A tyrosine on a loop, set between a patch of strands and the face of a helix, is the landmark of this binding site. It belongs to a HicB family antitoxin from a type II toxin-antitoxin system of Planctomycetota. Nothing here rests on binding measurements: every structure and every effect is predicted.

Target sequence: MLAEAGRIASTYSYVVEPSEEAGGYFGRTLELPYVMGDGRTQEACIDSVREATICAIATMLERGESPPEGATSPRSEQVNIRLTAMERLRIDLEARRAGFRSVSDYIRTAALRGTD

Starting binder, a 94-residue minibinder: MSVLERIIYYAYRNLRYGVERYKVSPEIKRIFAEIASGDVLDSLDLLEELLEVVREEEAEAAAGEDEESQLQAEQLENIRQAVEMLISLVKKAQ

Predicted starting complex, target first:
């Protein structure tokens, strides 16, 4: 659990800001905004936030919950499909009607709808 | 300190930061102060009360149409998630 939580946390973004109240820096986790930390240096603050994030992710994994996908996670996988001309036209129209700028974004969203 | 106790410490710290940094109602502050004055492991009833108040205030803020109400709802959502995590961990420690 902790090793996997550490791998997931490595894909997360941490926001750090100066804080007079904290005596240095205050930080939070972009993907899990309720997870926070502080430190006298930026590095100490990031370490504090990261440790808290690992703990939160480990708890989610132990409960069978899916942690959020990290903002720095790459989209590394590709699937190629063939469509008839009518299928392509219909998908283009549905993407536009649904407000998507990209057919690829629409297809991904539609395929994942109802998962989990 | 055990692993579970360390995880509870961070979950409690997340809640404390939220209450200290966000504009929360006097009722939320009062309940949290009562939790903070004792042992969090003995505070399950107070945590459940806090969750109920936070959920109610979150729903009220989310119904607002202005930017301030929406920001409040986001902040209360964060507090709710911190309380829910802490409750689950305190129950596990029982």

The binder meets the target with helices 1 and 4. Helix 1 runs from the target's helical Glu51 and Cys55 to its strand residues Met36, Phe26 and Glu17, while helix 4 passes the target's Tyr34, Thr59 and Arg63. Every swap is made in the binder, and each variant is compared with the working design, the best one so far.

Problem: What does Arg21→Tyr do in helix 1?

Solution: It brings a large predicted loss. Arg21 forms a salt bridge with the target's Glu17 and lies against its Phe26. The variant has no reliable modelled placement, so its contacts cannot be read, but a neutral tyrosine could not supply that charge pairing.

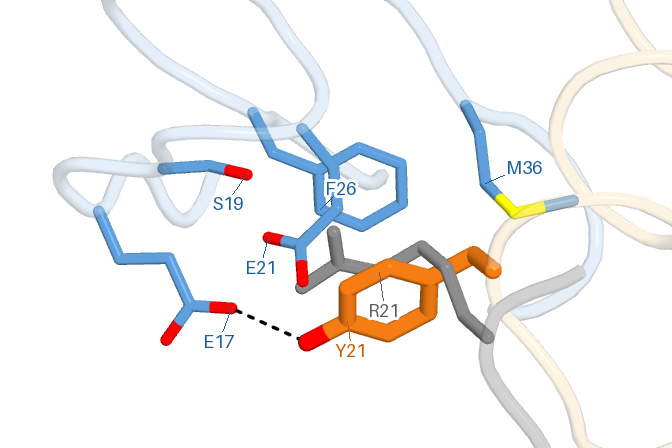
Arg21→Tyr near the target's Glu17 and Phe26, with the old side chain gray, the new one orange and target residues blue. Each close-up shows one of several predicted models, with close polar atoms joined by dashes; the discussion ignores those that don't recur across predictions.

Problem: How does Arg21→Ile fare?

Solution: The predicted loss is large here too, and the binder's placement is again uncertain. With both a ring and a branched hydrocarbon falling short, arginine's long reach and positive charge are probably what suit the target's Glu17.

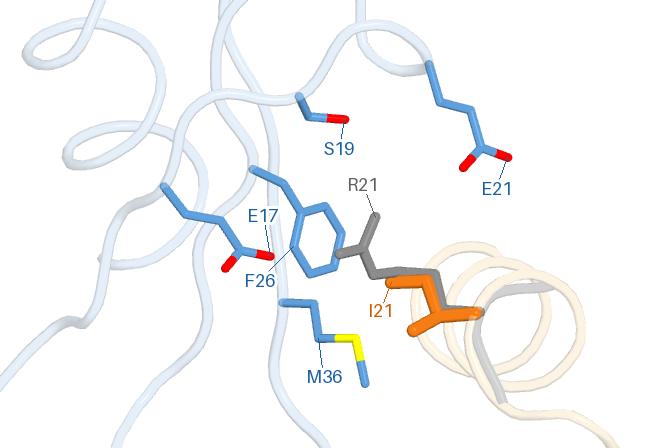
Arg21→Ile, overlaid on the earlier design's pose, near the target's Glu17 and Phe26.

Problem: What follows from Asn14→Met, in the middle of helix 1?

Solution: A large predicted loss follows, with no dependable model of the complex. Asn14 touches the target's Tyr34 and hydrogen-bonds to the backbone of its Met36. Methionine has no amide to make that bond, which may be the cause.

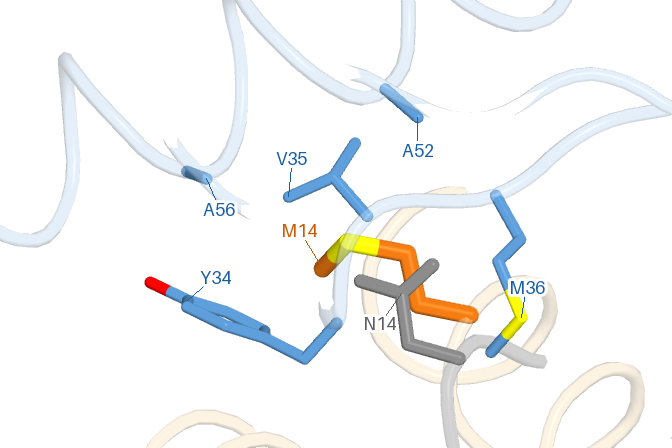
Asn14→Met near the target's Tyr34, Val35 and Met36.

Problem: How does Gln81→Ile in helix 4 compare?

Solution: This is a predicted gain, and the variant becomes the working design. Both side chains rest against the target's Tyr34, so that contact alone does not explain the difference.

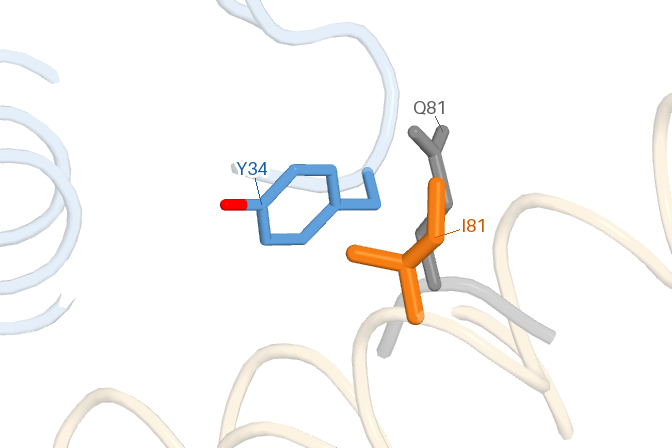
Gln81→Ile beside the target's Tyr34.

Problem: What is the effect of Tyr22→Phe, in the loop after helix 1?

Solution: The result is a predicted loss. Either ring leans on the target's Met36, and the contacts do not show why removing the hydroxyl should matter.

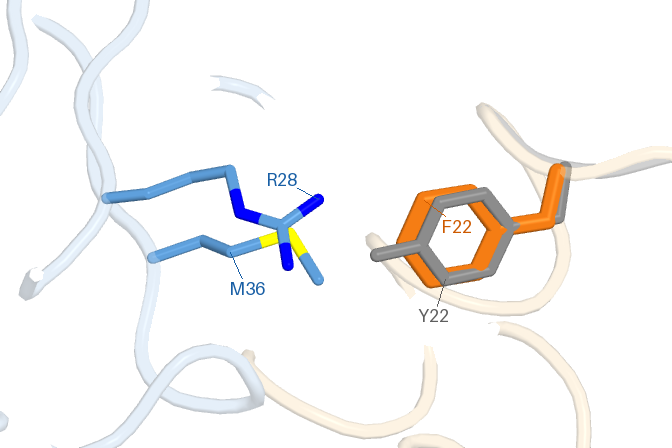
Tyr22→Phe near the target's Arg28 and Met36, with the old binder overlaid on the new pose.

Problem: What happens with Glu84→Ile in helix 4?

Solution: The swap gives a large predicted loss. Glu84 hydrogen-bonds through its own backbone to the target's Arg63, whereas Ile84 keeps no lasting contact with the target. Since isoleucine has the same backbone, the effect may be indirect, perhaps a shift in how the helix sits.

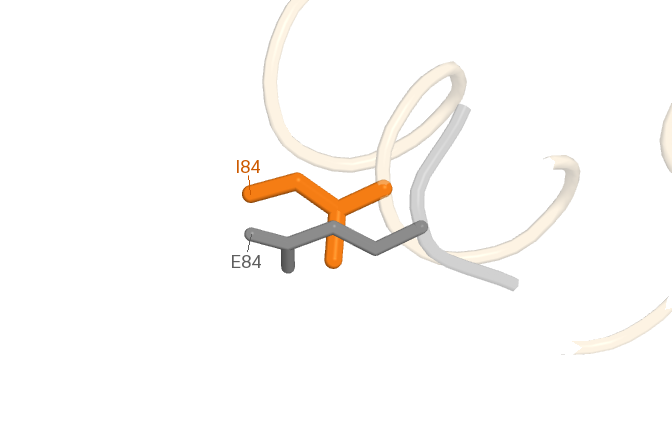
Glu84→Ile, with no target residue near enough to be drawn.

Problem: What does Met85→Asp do, one position along?

Solution: It yields a predicted gain and joins Ile81 in the working design. Met85 rests against the target's Thr59. Aspartate keeps that contact while adding a hydrogen bond to the target's Tyr34 and a salt bridge with its Arg63, and the binder's Asn14 now touches the target's Val35. A carboxylate probably suits this spot because a hydroxyl and a positive charge both lie within reach.

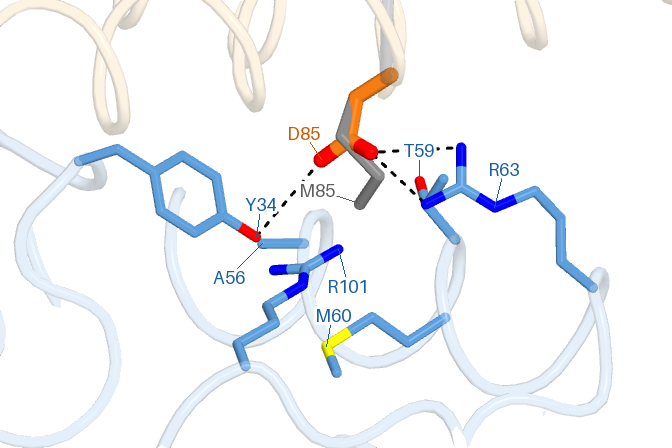
Met85→Asp among the target's Tyr34, Thr59 and Arg63.

Problem: How does Ile7→Met + Ile81→Lys fare, with a swap in each contacting helix?

Solution: The pair makes a predicted gain, and both swaps enter the working design. Ile7 touches only the target's Cys55, while the longer, flexible methionine also reaches its Ala58 and Thr59. Lys81 stays against the target's Tyr34 but drops a contact that Ile81 had with its Arg101. The binder's Asn14 and Asp85 settle against Tyr34, and its Tyr22 draws away from the target's Met36. Wider coverage of the target helix may help, but neither swap can be credited alone.

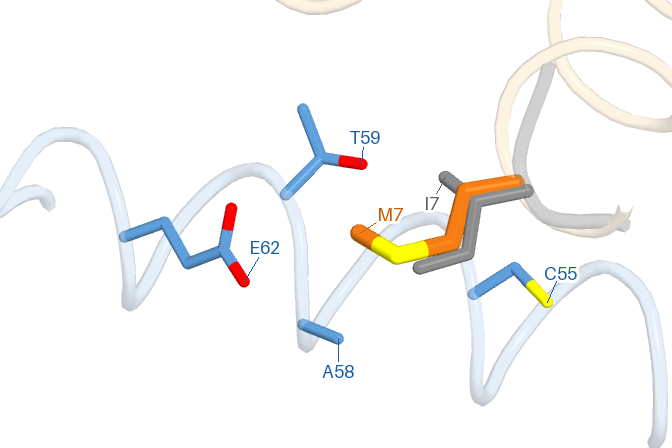
Ile7→Met beside the target's Cys55, Ala58 and Thr59.

Problem: What comes of Tyr10→Phe + Asn14→Gly, both in helix 1?

Solution: Together they produce a large predicted loss. Phe10 covers the target's Glu51, Ala52 and Cys55 just as tyrosine does. Gly14 only grazes the target's Tyr34 and Met36, and the hydrogen bond to the Met36 backbone is gone. Glycine, which also tends to destabilize helices, is the likelier cause, though the pair does not isolate it.

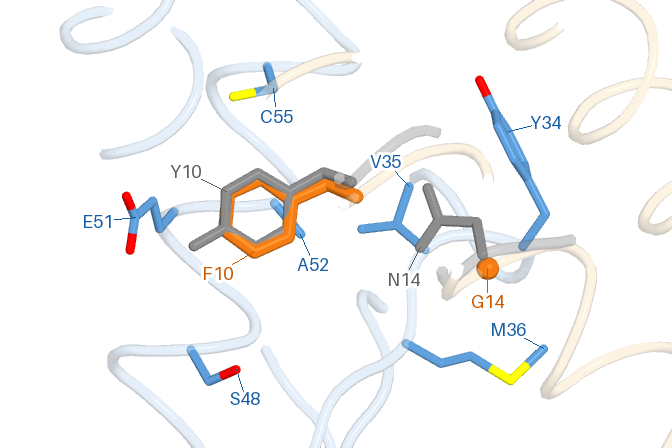
Tyr10→Phe + Asn14→Gly near the target's Tyr34, Met36, Glu51, Ala52 and Cys55.

Problem: What about Tyr22→Glu + Asp85→Trp, in the loop and helix 4?

Solution: This variant shows a large predicted loss. Glu22 forms a salt bridge with the target's Arg28, which tyrosine only brushes. Trp85 spreads over the target's Tyr34, Cys55, Ala56 and Thr59 and hydrogen-bonds to Thr59, but gives up aspartate's bonds to Tyr34 and Arg63. The binder's Arg13 also loses its hydrogen bond to the backbone of the target's Ser48. The bulky ring may displace helix 1, although either swap could be responsible.

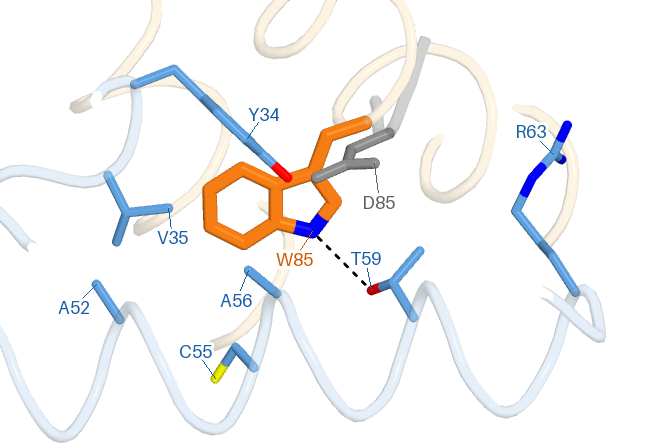
Asp85→Trp among the target's Tyr34, Cys55, Ala56, Thr59 and Arg63.

Problem: What does Gln72→Leu do, early in helix 4?

Solution: The prediction is essentially unchanged, and the working design keeps Gln72. Neither side chain stays in touch with the target, which probably explains the indifference.

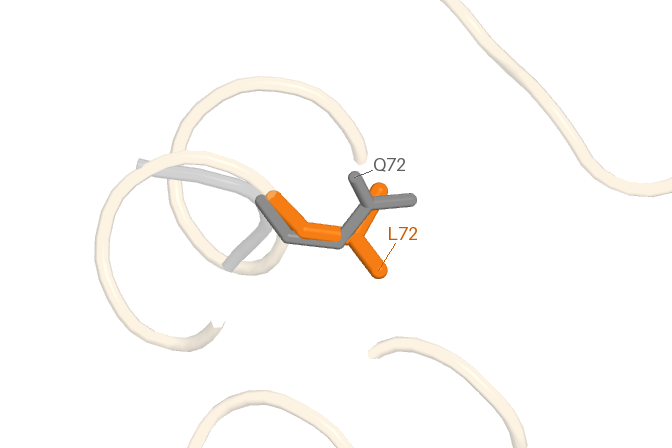
Gln72→Leu, with no target residue in drawing range.

Problem: How does Asn14→Tyr compare?

Solution: It incurs a large predicted loss. The ring keeps asparagine's contacts with the target's Tyr34 and Val35 and extends to its Ala52 and Ala56, but makes no hydrogen bond to the Met36 backbone. The added surface apparently cannot replace that bond.

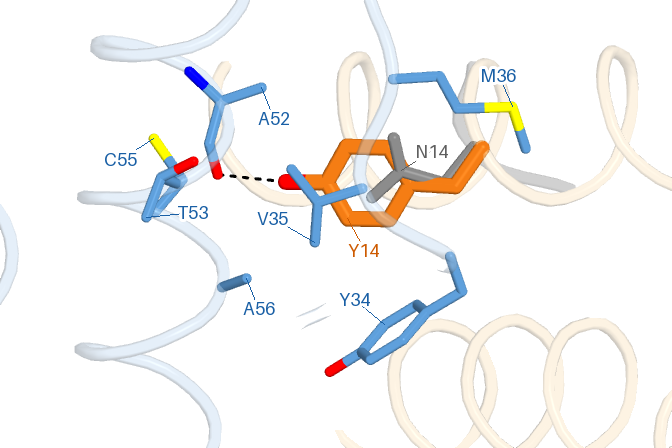
Asn14→Tyr among the target's Tyr34, Val35, Met36, Ala52 and Ala56.

Problem: What does Asn14→Met do in the present working design?

Solution: Once more the predicted loss is large. This time the contacts can be read: methionine lies against the target's Tyr34, Val35 and Ala56, with no bond to its Met36 backbone. That supports the explanation suggested earlier.

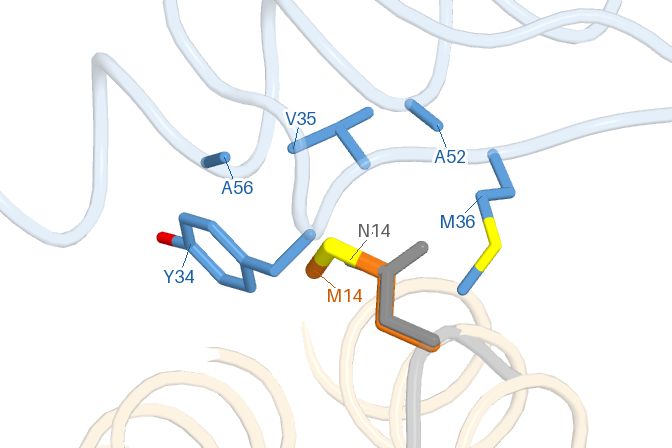
Asn14→Met among the target's Tyr34, Val35, Met36 and Ala56.

Problem: And Asn14→Leu?

Solution: Leucine also gives a large predicted loss. Close to asparagine in size, it touches the target's Tyr34, Val35 and Met36 but cannot hydrogen-bond, and the binder's Asn78 slips off the target's Pro33. Every replacement at position 14 lacks the amide, suggesting that the target's backbone needs a polar partner at just this distance.

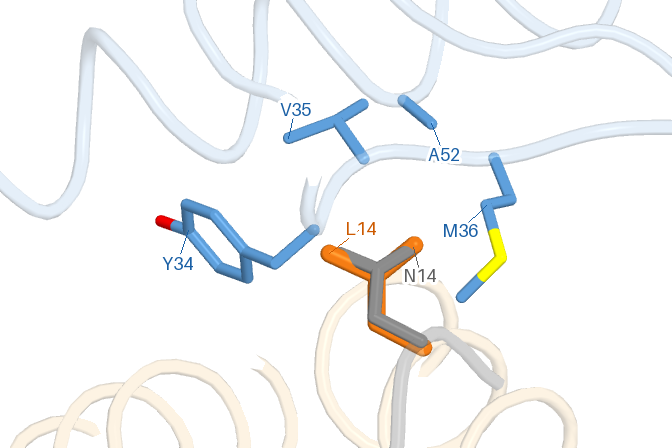
Asn14→Leu beside the target's Tyr34, Val35 and Met36.

Problem: What is the effect of Tyr10→Leu?

Solution: The variant comes out about level in the prediction and is not carried forward. Leucine keeps tyrosine's contacts with the target's Glu51 and Ala52 but misses Cys55. Elsewhere, the binder's Met7 leaves the target's Ala58 and Thr59, while its Ser88 gains a hydrogen bond to the target's Arg63. These changes may offset each other, and a ring seems dispensable here.

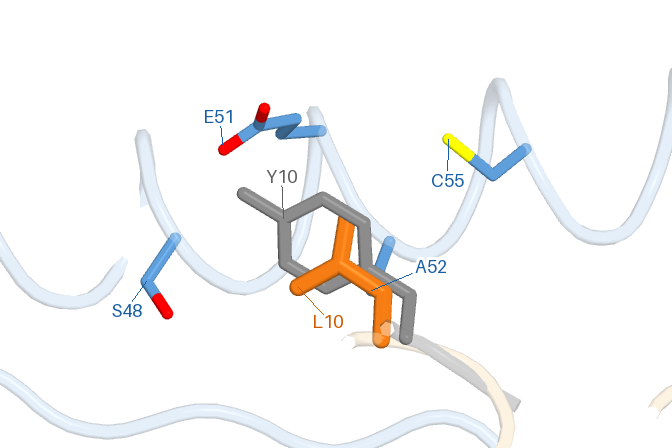
Tyr10→Leu near the target's Glu51, Ala52 and Cys55.

Problem: How does Arg6→Ser + Asn78→Val fare, in helices 1 and 4?

Solution: The outcome is a predicted loss. Arg6 forms a salt bridge with the target's Glu51, whereas the short serine merely skims its Cys55. Val78 retains asparagine's contact with the target's Tyr34 but not with Pro33. Each swap gives something up, and their shares cannot be separated.

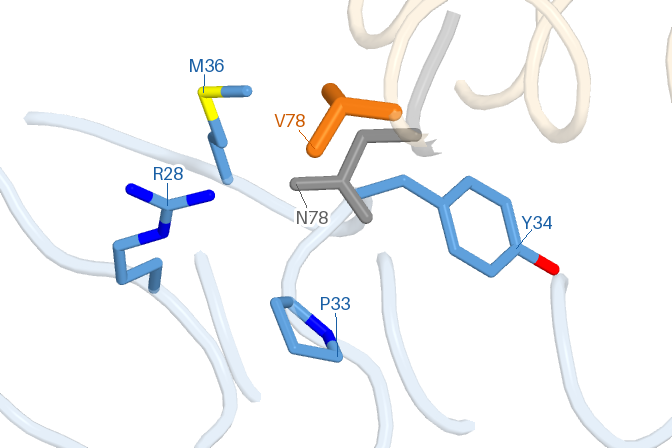
Asn78→Val near the target's Pro33 and Tyr34.

Problem: What happens with Ala82→Val + Leu89→Glu, both in helix 4?

Solution: A predicted loss results. Val82 presses on the target's Tyr34, which alanine hardly reaches, while the binder's Asn14 loses its contact with that ring and Asp85 its hydrogen bond to it. Glu89 trades leucine's nonpolar contact with the target's Thr59 for a hydrogen bond, but brings a negative charge close to the target's Glu62. Crowding, repulsion or both could be at work.

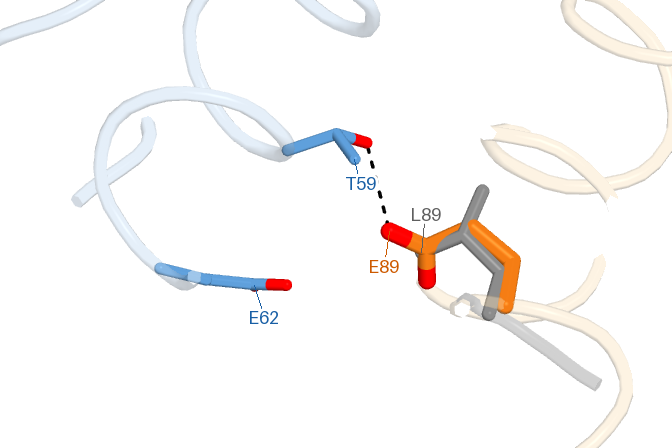
Leu89→Glu beside the target's Thr59 and Glu62.

The best design overall carries Ile7→Met + Gln81→Lys + Met85→Asp, with position 81 having passed through isoleucine. It shows a large predicted gain over the start, and its interface is modelled with confidence.

Final binder: MSVLERMIYYAYRNLRYGVERYKVSPEIKRIFAEIASGDVLDSLDLLEELLEVVREEEAEAAAGEDEESQLQAEQLENIRKAVEDLISLVKKAQ

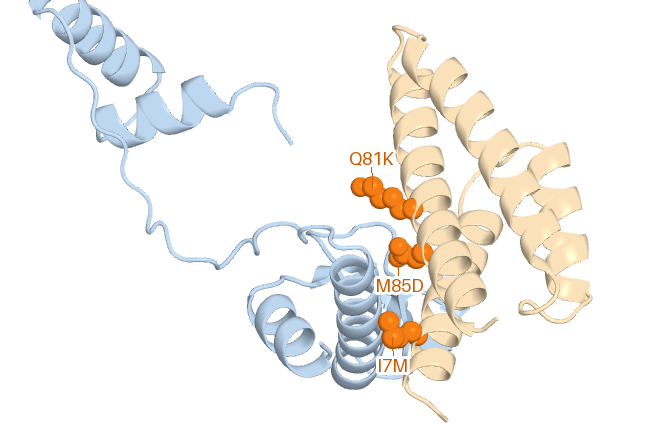
The whole final complex, with the target pale blue, the binder pale orange and the side chains that differ from the start as orange spheres.

For this target, the predictions favor well-placed polar groups over extra hydrophobic bulk. The clearest preferences in the binder are Asn14 for the backbone of the target's Met36, Arg21 for its Glu17 and Phe26, and Asp85 for its Tyr34 and Arg63. They also favor keeping the binder's Tyr22 and Glu84, for less evident reasons. The binder's Arg13 and Tyr17 hydrogen-bond to the target's Ser48 and Asp38 respectively, and its Lys92 pairs with the target's Glu62, though none of these was varied.

Along the target's helix, the favored design pairs Arg6 with the target's Glu51 and supplies nonpolar surface through Met7, Leu89 and tyrosine at position 10, where leucine does about as well. Its Asn78 and Lys81 lie against the target's Tyr34. The predictions argue against hydrophobic replacements at binder positions 14, 21 and 84. More tentatively, since these came in paired swaps, they disfavor glycine at 14, extra bulk at 82 or 85, and an acid at 89 beside the target's Glu62.